# A nanobody against an AraC family regulator

The target was an AraC family transcriptional regulator from Vibrio ishigakensis.

Target sequence: MVSNLIKESLEIGFLDRVINFIESKLESEISLPMLSQYLGVSESTVKRKLASEKHTFSELVRDKRVSRGATLLRAGRTPITQIADACGYKTAAHFSAAFKSVYGCTPKTFRRERRQP

Starting nanobody (VHH): QVQLQESGGGSVQAGGSLTLSCAASGYTSNIVAMGWFRQAPGKENEGVAAIKVSSGSTTYADSVKGRFTISRDNAKDTVYLRMNSLKPEDTAIYYCASATIDAETNEASLYWGQGTQVTVSS

Predicted structure:
């Protein structure tokens, strides 16, 4: 098999690499310097490339953490405080605020109503 | 390591349909894209379709656009290739592939399935 043709057919771009990094570290501290070091480019280059695809670093981190939270809320009865920790939030309050900003309701309401996104 | 298992191949008359499945197992958390390739007798391997895991963005070879649809089950590490309006020219061994990116090193890797035969008779 010719590897160049394979890579062209499975195009892996800048955003794919950023999202994969974020998703691998959702429970942990995630910072722009860490991403910059991982990608081997300056922080300004990261910001510029994300902006060209209409994203910010903080938006991507929030959206991925909240998405994991929604998955955990649907899966069972894990306490909200444990879900917040598993999504990288220091407190349930911070998780709930971020979750509400994305889903329009609190995690408690989301689980009670068993919403599907 | 990622293991890929194709299924759904077989024989069909021209104009017919088939759906291929590819299930990924093993260390699947780093998969960022999955796709299908095919190799017909006497021909080079060609990319058929690909899908990005996070965005859902799809890409198709010109020869299959409008006839084939790639999709992914969000809850599973499984991709599908729905093949409609099949032609004898679609006869090939179809291979599933996955692309991974190492979250620590940024290194990309490709993994391949064993292939499944699709035969389209006129």
């Amino acid at each position: 098999m010719v590897s160049n043709l394979i890579k062209e057919s499975l195009e892996i771009g800048f955003l794919d690499r950023v999202i994969n990094f974020i998703e691998s570290k959702l429970e942990s501290e995630i910072s722009l310097p860490m991403l910059s070091q991982y990608l081997g480019v300056s922080e300004s280059t990261v910001k510029r490339k994300l902006a060209s695809e209409k994203h910010t670093f903080s938006e991507l981190v929030r959206d991925k953490r909240v998405s994991r939270g929604a998955t955990l809320l649907r899966a069972g009865r894990t306490p909200i405080t444990q879900i917040a920790d598993a999504c990288g939030y220091k407190t349930a309050a911070h998780f709930s605020a971020a979750f509400k900003s994305v889903y329009g309701c609190t995690p408690k309401t989301f689980r009670r109503e068993r919403r599907q996104p | 390591q990622v293991q890929l298992q194709e299924s759904g191949g077989g024989s069909v008359q021209a104009g017919g349909s088939l759906t291929l499945s590819c299930a990924a197992s093993g260390y699947t958390s780093n998969i960022v894209a999955m796709g299908w390739f095919r190799q017909a007798p006497g021909k080079e391997n060609e990319g058929v379709a690909a899908i990005k895991v996070s965005s859902g963005s799809t890409t198709y070879a010109d020869s299959v656009k409008g006839r084939f649809t790639i999709s992914r089950d969000n809850a599973k590490d499984t991709v599908y290739l729905r093949m409609n309006s099949l032609k004898p020219e679609d006869t090939a061994i179809y291979y599933c592939a996955s692309a991974t990116i190492d979250a620590e090193t940024n290194e990309a890797s490709l993994y391949w399935g064993q292939g499944t035969q699709v035969t389209v008779s006129s």

Numbering is sequential along each chain and follows no antibody scheme. All structures and binding outcomes here were computed, not measured.

The site comprised helices near the target's N-terminus and a connecting loop. Target I6, L10 and I12 offered a hydrophobic surface to the nanobody's framework and CDR loops. Beside it lay a more polar region, where binder K52 and E104 formed salt bridges with target D16 and K25, and CDR3 hydrogen-bonded to target R17, N20 and Y38. Each candidate was built from the reference, the best design so far, and compared with it.

## Candidate 1: S54->G + S98->V

Predicted binding was unchanged by S54->G + S98->V. In CDR2, S54 had grazed target D16, I19 and K64, whereas glycine made a backbone hydrogen bond to K64. In CDR3, position 98 stayed at the fringe of target L10, and binder L110 lost contact with target I6. The starting design remained the reference.

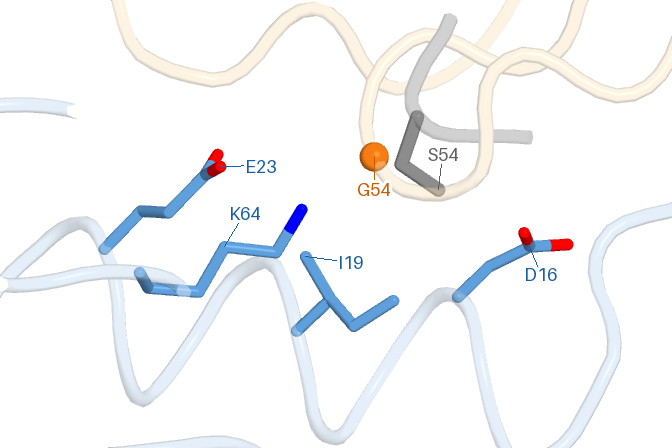
The S54->G swap near target D16, I19, E23 and K64, with the old side chain in gray, the new in orange and the target's residues in blue. These views use one predicted model apiece and draw its polar contacts as dashes; the text follows the consensus of the predictions, so the two can differ.

## Candidate 2: S54->G

Alone, S54->G was predicted to bind about as well as the reference and was not kept. Glycine again exchanged serine's marginal contacts for a backbone hydrogen bond to target K64, suggesting that an extra hydrogen bond need not bring a net gain.

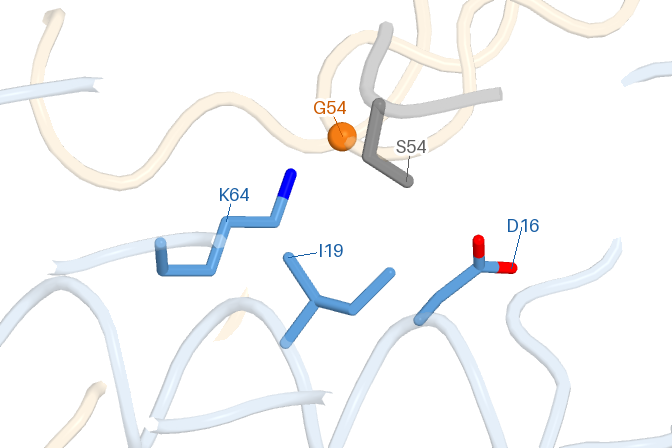
The S54->G swap with target D16, I19 and K64.

## Candidate 3: S98->V

S98->V also left predicted binding much the same and was set aside. Serine had only brushed target L10, and valine found no lasting partner for its hydrophobic side chain.

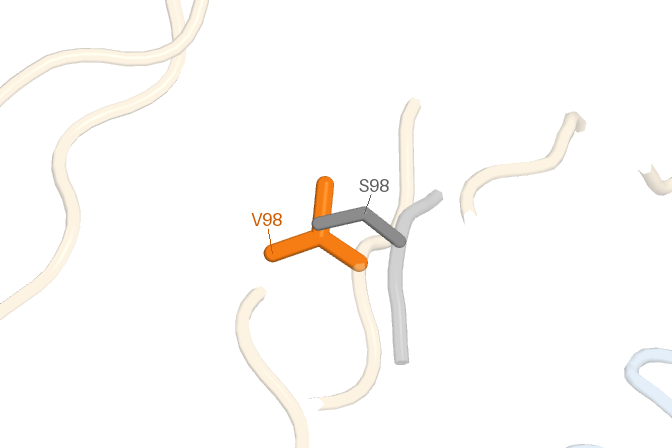
The S98->V swap, with no target residue close enough to draw.

## Candidate 4: L110->Y

With L110->Y in CDR3, predicted binding was far stronger. Leucine had rested against target I6, while tyrosine reached K7 and I12 as well. Its broad ring plausibly suited both the isoleucines and the aliphatic stem of the lysine.

Binder F37 also shifted from target S9 and L10 to V2, binder A97 met target I6, and binder W112 gained target V2. This candidate became the reference.

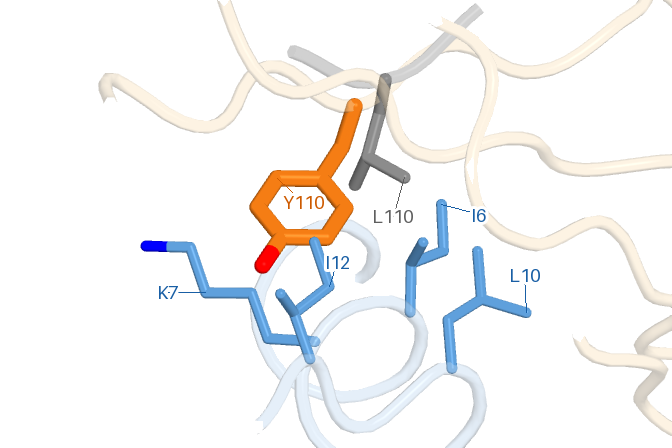
The L110->Y swap with target I6, K7, L10 and I12.

## Candidate 5: S98->D + A108->L

The CDR3 pair S98->D + A108->L made no appreciable difference to predicted binding and was dropped. Aspartate, like serine, only skimmed target L10. Leucine settled against target I12 and R17, which alanine had scarcely reached. However, binder Y110 moved from target I12 to L10, and binder A99 lost that leucine, so contact may simply have been redistributed.

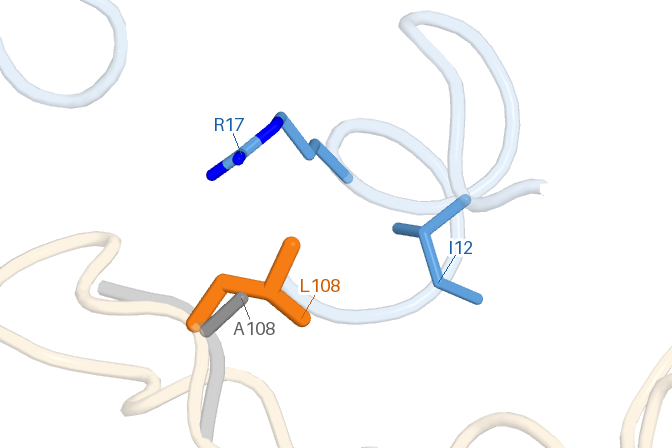
The A108->L swap with target I12 and R17.

## Candidate 6: G35->N + T59->R

G35->N + T59->R was predicted to bind worse and was not kept. In CDR1, N35 firmed up glycine's faint contact with target L10 and hydrogen-bonded to target S9. In CDR2, where threonine had grazed that serine, R59 bonded to its backbone and formed a salt bridge with target E11.

Binder Y110 gained target L10 as binder A99 lost it. The contacts, mostly gains, did not explain the decline.

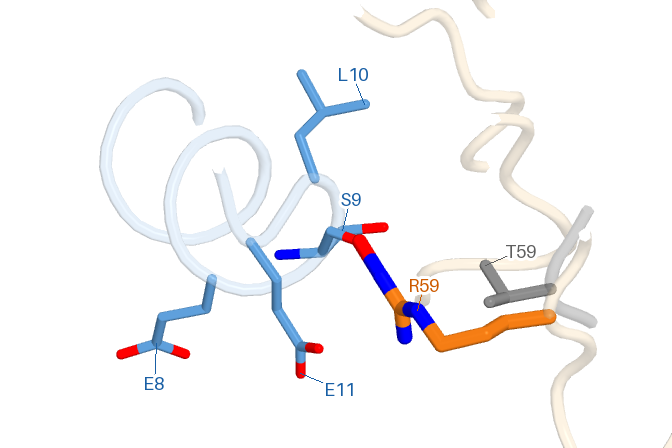
The T59->R swap with target E8, S9, L10 and E11.

## Candidate 7: Y110->E

Y110->E reduced predicted binding, so tyrosine stayed. Glutamate kept target I6 but left K7 and I12 for V2 and S3, hydrogen-bonding to the S3 backbone. Binder F37 traded target V2 for S9, and binder A99 lost target L10. A carboxylate was probably a poor substitute for a ring on this largely nonpolar surface.

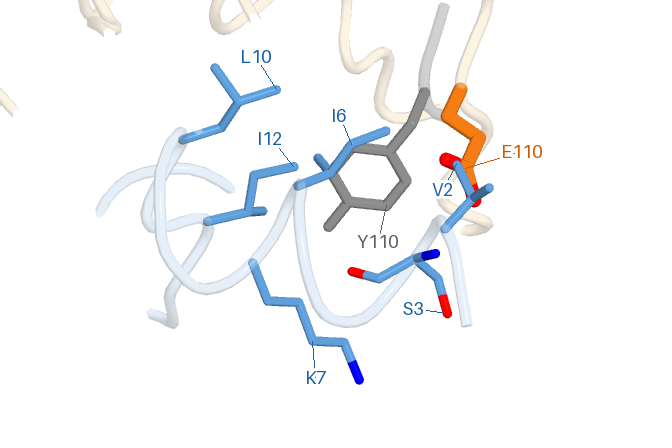
The Y110->E swap with target V2, S3, I6, K7, L10 and I12.

## Candidate 8: N106->T + Y111->L

The candidate carrying N106->T + Y111->L in CDR3 was expected to be a much weaker binder and was discarded. Threonine kept the backbone hydrogen bond to target R17 and the contact with Y38, and added L39, but lost asparagine's side-chain bond and packing with R17. Position 111 gave up a faint contact with target I6, and binder I101 lay against target N20 without its former backbone bond. The lost hydrogen bonds were a plausible cause, although neither swap was tested alone.

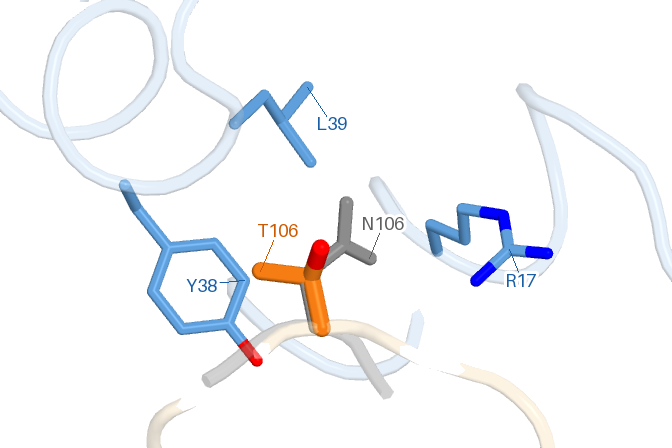
The N106->T swap with target R17, Y38 and L39.

## Candidate 9: S98->V + I101->V

Predicted binding improved with S98->V + I101->V, and both CDR3 swaps entered the reference. Position 98 still only brushed target L10. V101, a methylene smaller than isoleucine, retained target I12 and the backbone bond to N20 while withdrawing from D16 and R17.

Trimming a nonpolar group beside charged residues may have eased the fit. The earlier neutral result for S98->V pointed toward position 101, but I101->V was never isolated.

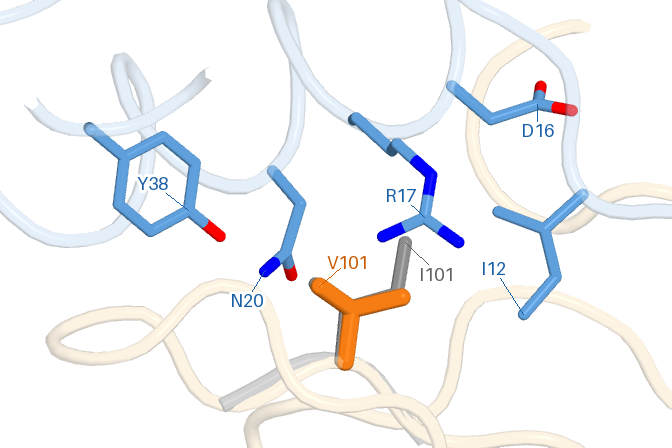
The I101->V swap with target I12, D16, R17, N20 and Y38.

## Candidate 10: S55->T

S55->T in CDR2 left predicted binding unchanged and was not adopted. Serine had no persistent target contact, and the slightly larger threonine only just reached target L15, consistent with a peripheral position.

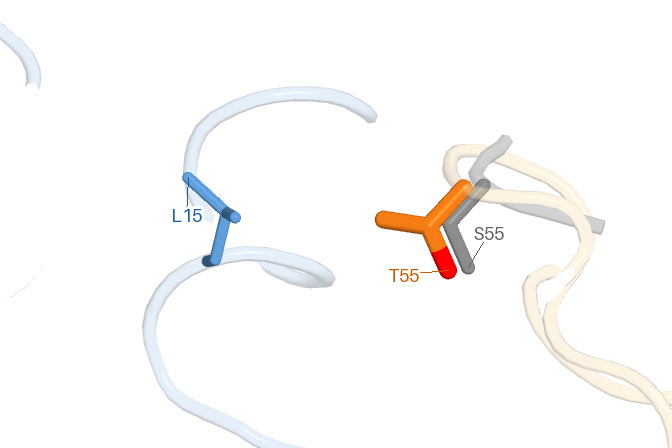
The S55->T swap with target L15.

## Candidate 11: N106->Q

With N106->Q, predicted binding was weaker, and asparagine was retained. Glutamine preserved the backbone bond to target R17, but its longer side chain left that arginine, lying against target Y38 and L39 and bonding to the Y38 backbone. Both replacements at 106 had thus lost the side-chain hold on R17, suggesting that asparagine placed its amide at a suitable distance.

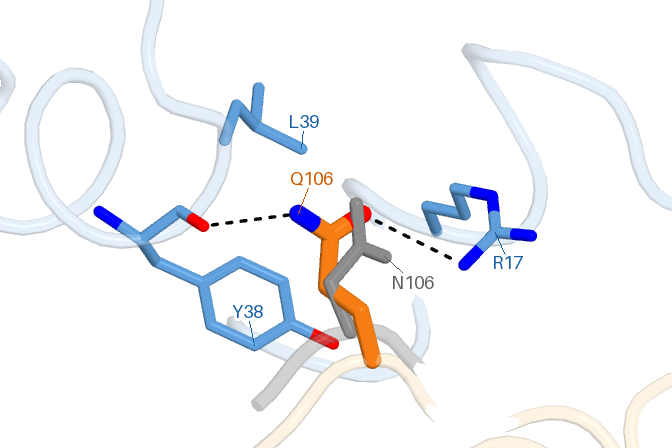
The N106->Q swap with target R17, Y38 and L39.

## Candidate 12: Y110->E

On the reference now carrying V98 and V101, Y110->E was predicted to bind far worse and was rejected. Of tyrosine's contacts with target I6, K7 and I12, only a trace at I6 survived. Binder A97 also lost target I6, and binder F37 slid from target V2 to S9 and L10. The ring appeared to support the surrounding interface too.

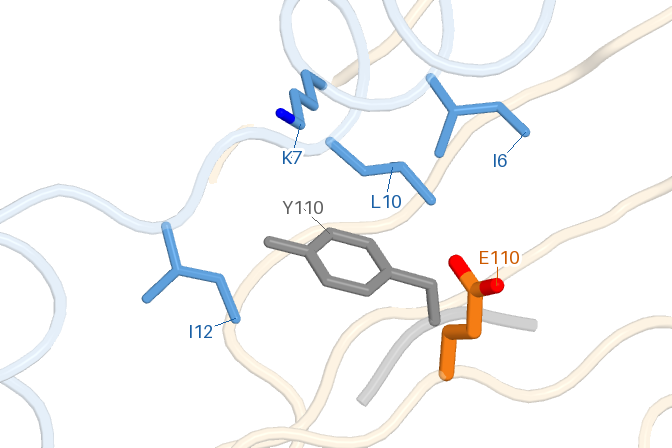
The Y110->E swap with target I6, K7, L10 and I12.

## Candidate 13: S54->G + S57->T

Predicted binding held steady with S54->G + S57->T in CDR2, and the reference stood. S54, which now lay against target I19, gave way to glycine's backbone bond with target K64, apparently an even trade. Neither residue at 57 engaged the target consistently.

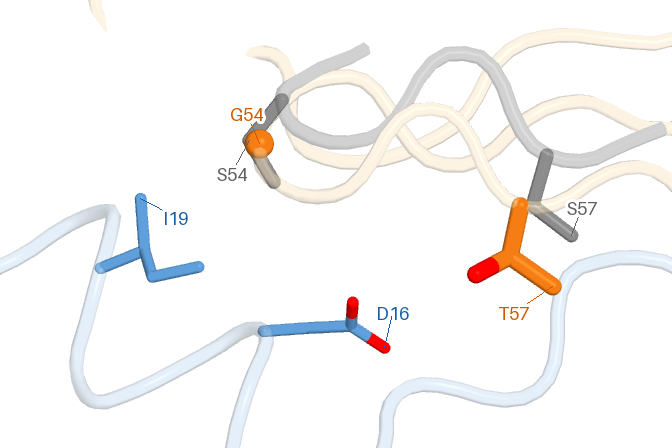
The S54->G + S57->T swaps with target D16 and I19.

## Candidate 14: V101->D + T105->F

V101->D + T105->F in CDR3 greatly reduced predicted binding and was discarded. V101 had contacted target I12 and N20, while T105 had grazed target Y38. The candidate could not be placed reliably on the target, so its contacts were unknown. A charge beside target I12 and D16 could have been costly, but so could the bulky phenylalanine.

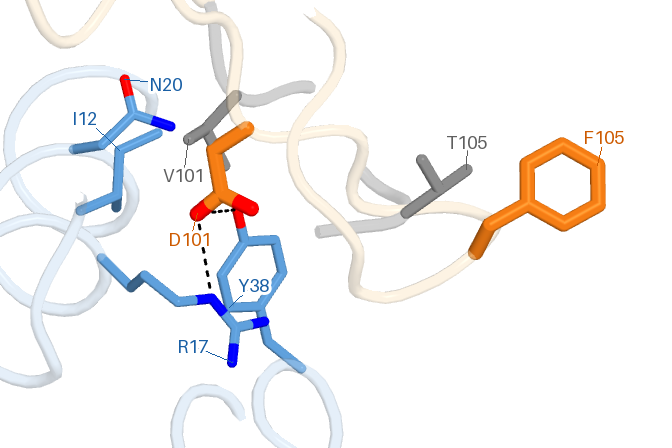
The V101->D + T105->F swaps with target I12, R17, N20 and Y38.

## Candidate 15: S54->G + A97->V

S54->G + A97->V was expected to give a weaker binder and was not kept. Position 54 again exchanged target I19 for K64. At the base of CDR3, V97 met target L10 instead of I6, while binder F37 lost target V2 and binder A99 lost target L10. Since S54->G had been neutral before, the added bulk at 97 was the likelier cause.

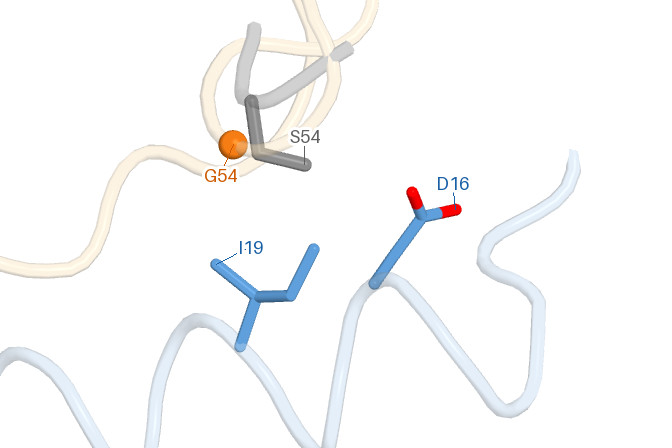
The S54->G swap with target D16 and I19.

## Candidate 16: A97->K + D102->T

Predicted binding was far weaker with A97->K + D102->T, and neither swap was retained. Threonine preserved aspartate's backbone bond to target Y38. Lysine, like valine, moved from target I6 to L10. Binder F37 left target V2 and L5 for L10, which binder A50 gained and A99 lost, and binder K52 bonded to the target S9 backbone. This again suggested crowding at 97, although the charge changes from either swap may have contributed.

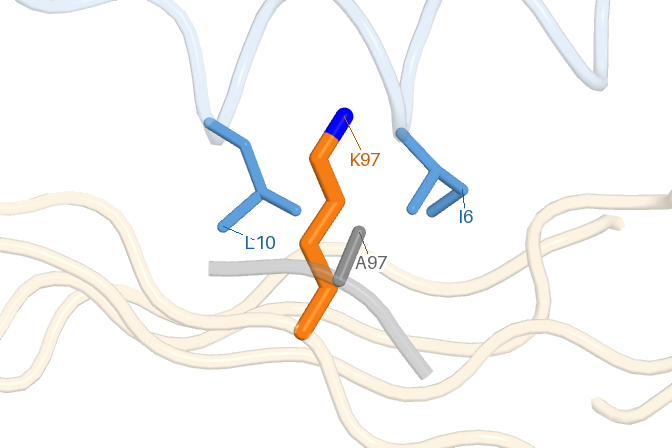
The A97->K swap with target I6 and L10.

## Candidate 17: G35->R + Y110->F

G35->R + Y110->F was predicted to bind much worse and was dropped. Where glycine had skimmed target L10, arginine pressed against S9 and L10 and bonded to the S9 backbone. Phenylalanine kept target K7 and I12 but exchanged I6 for L10. Binder A33 lost target L10, and binder W112 lost target V2. The effect of a large charged residue at 35 could not be separated from that of removing the hydroxyl at 110.

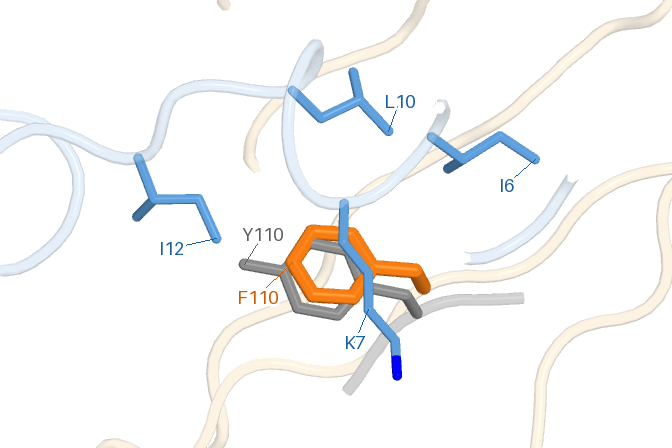
The Y110->F swap with target I6, K7, L10 and I12.

## The final design

The best design was candidate 9, carrying S98->V + I101->V + L110->Y. It was predicted to bind far better than the starting nanobody, with moderate confidence in the modelled interface.

Final sequence: QVQLQESGGGSVQAGGSLTLSCAASGYTSNIVAMGWFRQAPGKENEGVAAIKVSSGSTTYADSVKGRFTISRDNAKDTVYLRMNSLKPEDTAIYYCAVATVDAETNEASYYWGQGTQVTVSS

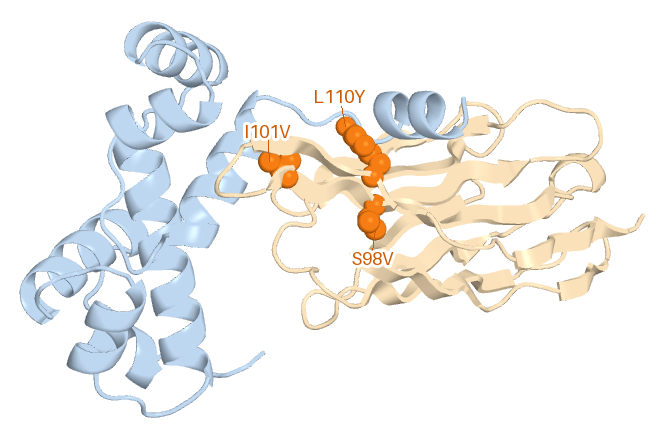
The final complex, with the target in pale blue, the binder in pale orange and the side chains that differ from the start as orange spheres.

## What this target wants

The predictions favored tyrosine at binder position 110, spanning target I6, K7 and I12, and asparagine at 106, hydrogen-bonded to target R17. Less directly, paired swaps supported a compact hydrophobic residue at 101, alanine at 97 and glycine at 35. Framework F37 and W112 covered the target's first helix, and binder K52 and E104 supplied salt bridges, though none of these was varied.

The predictions disfavored glutamate at binder position 110, a longer amide at 106, and combinations that enlarged 35 or 97 or put a charge at 101. The swaps tried at 54, 55, 57, 98 and 108 appeared largely neutral. Overall, the predictions favored keeping the hydrophobic fit and existing CDR3 hydrogen bonds over adding polar contacts around them.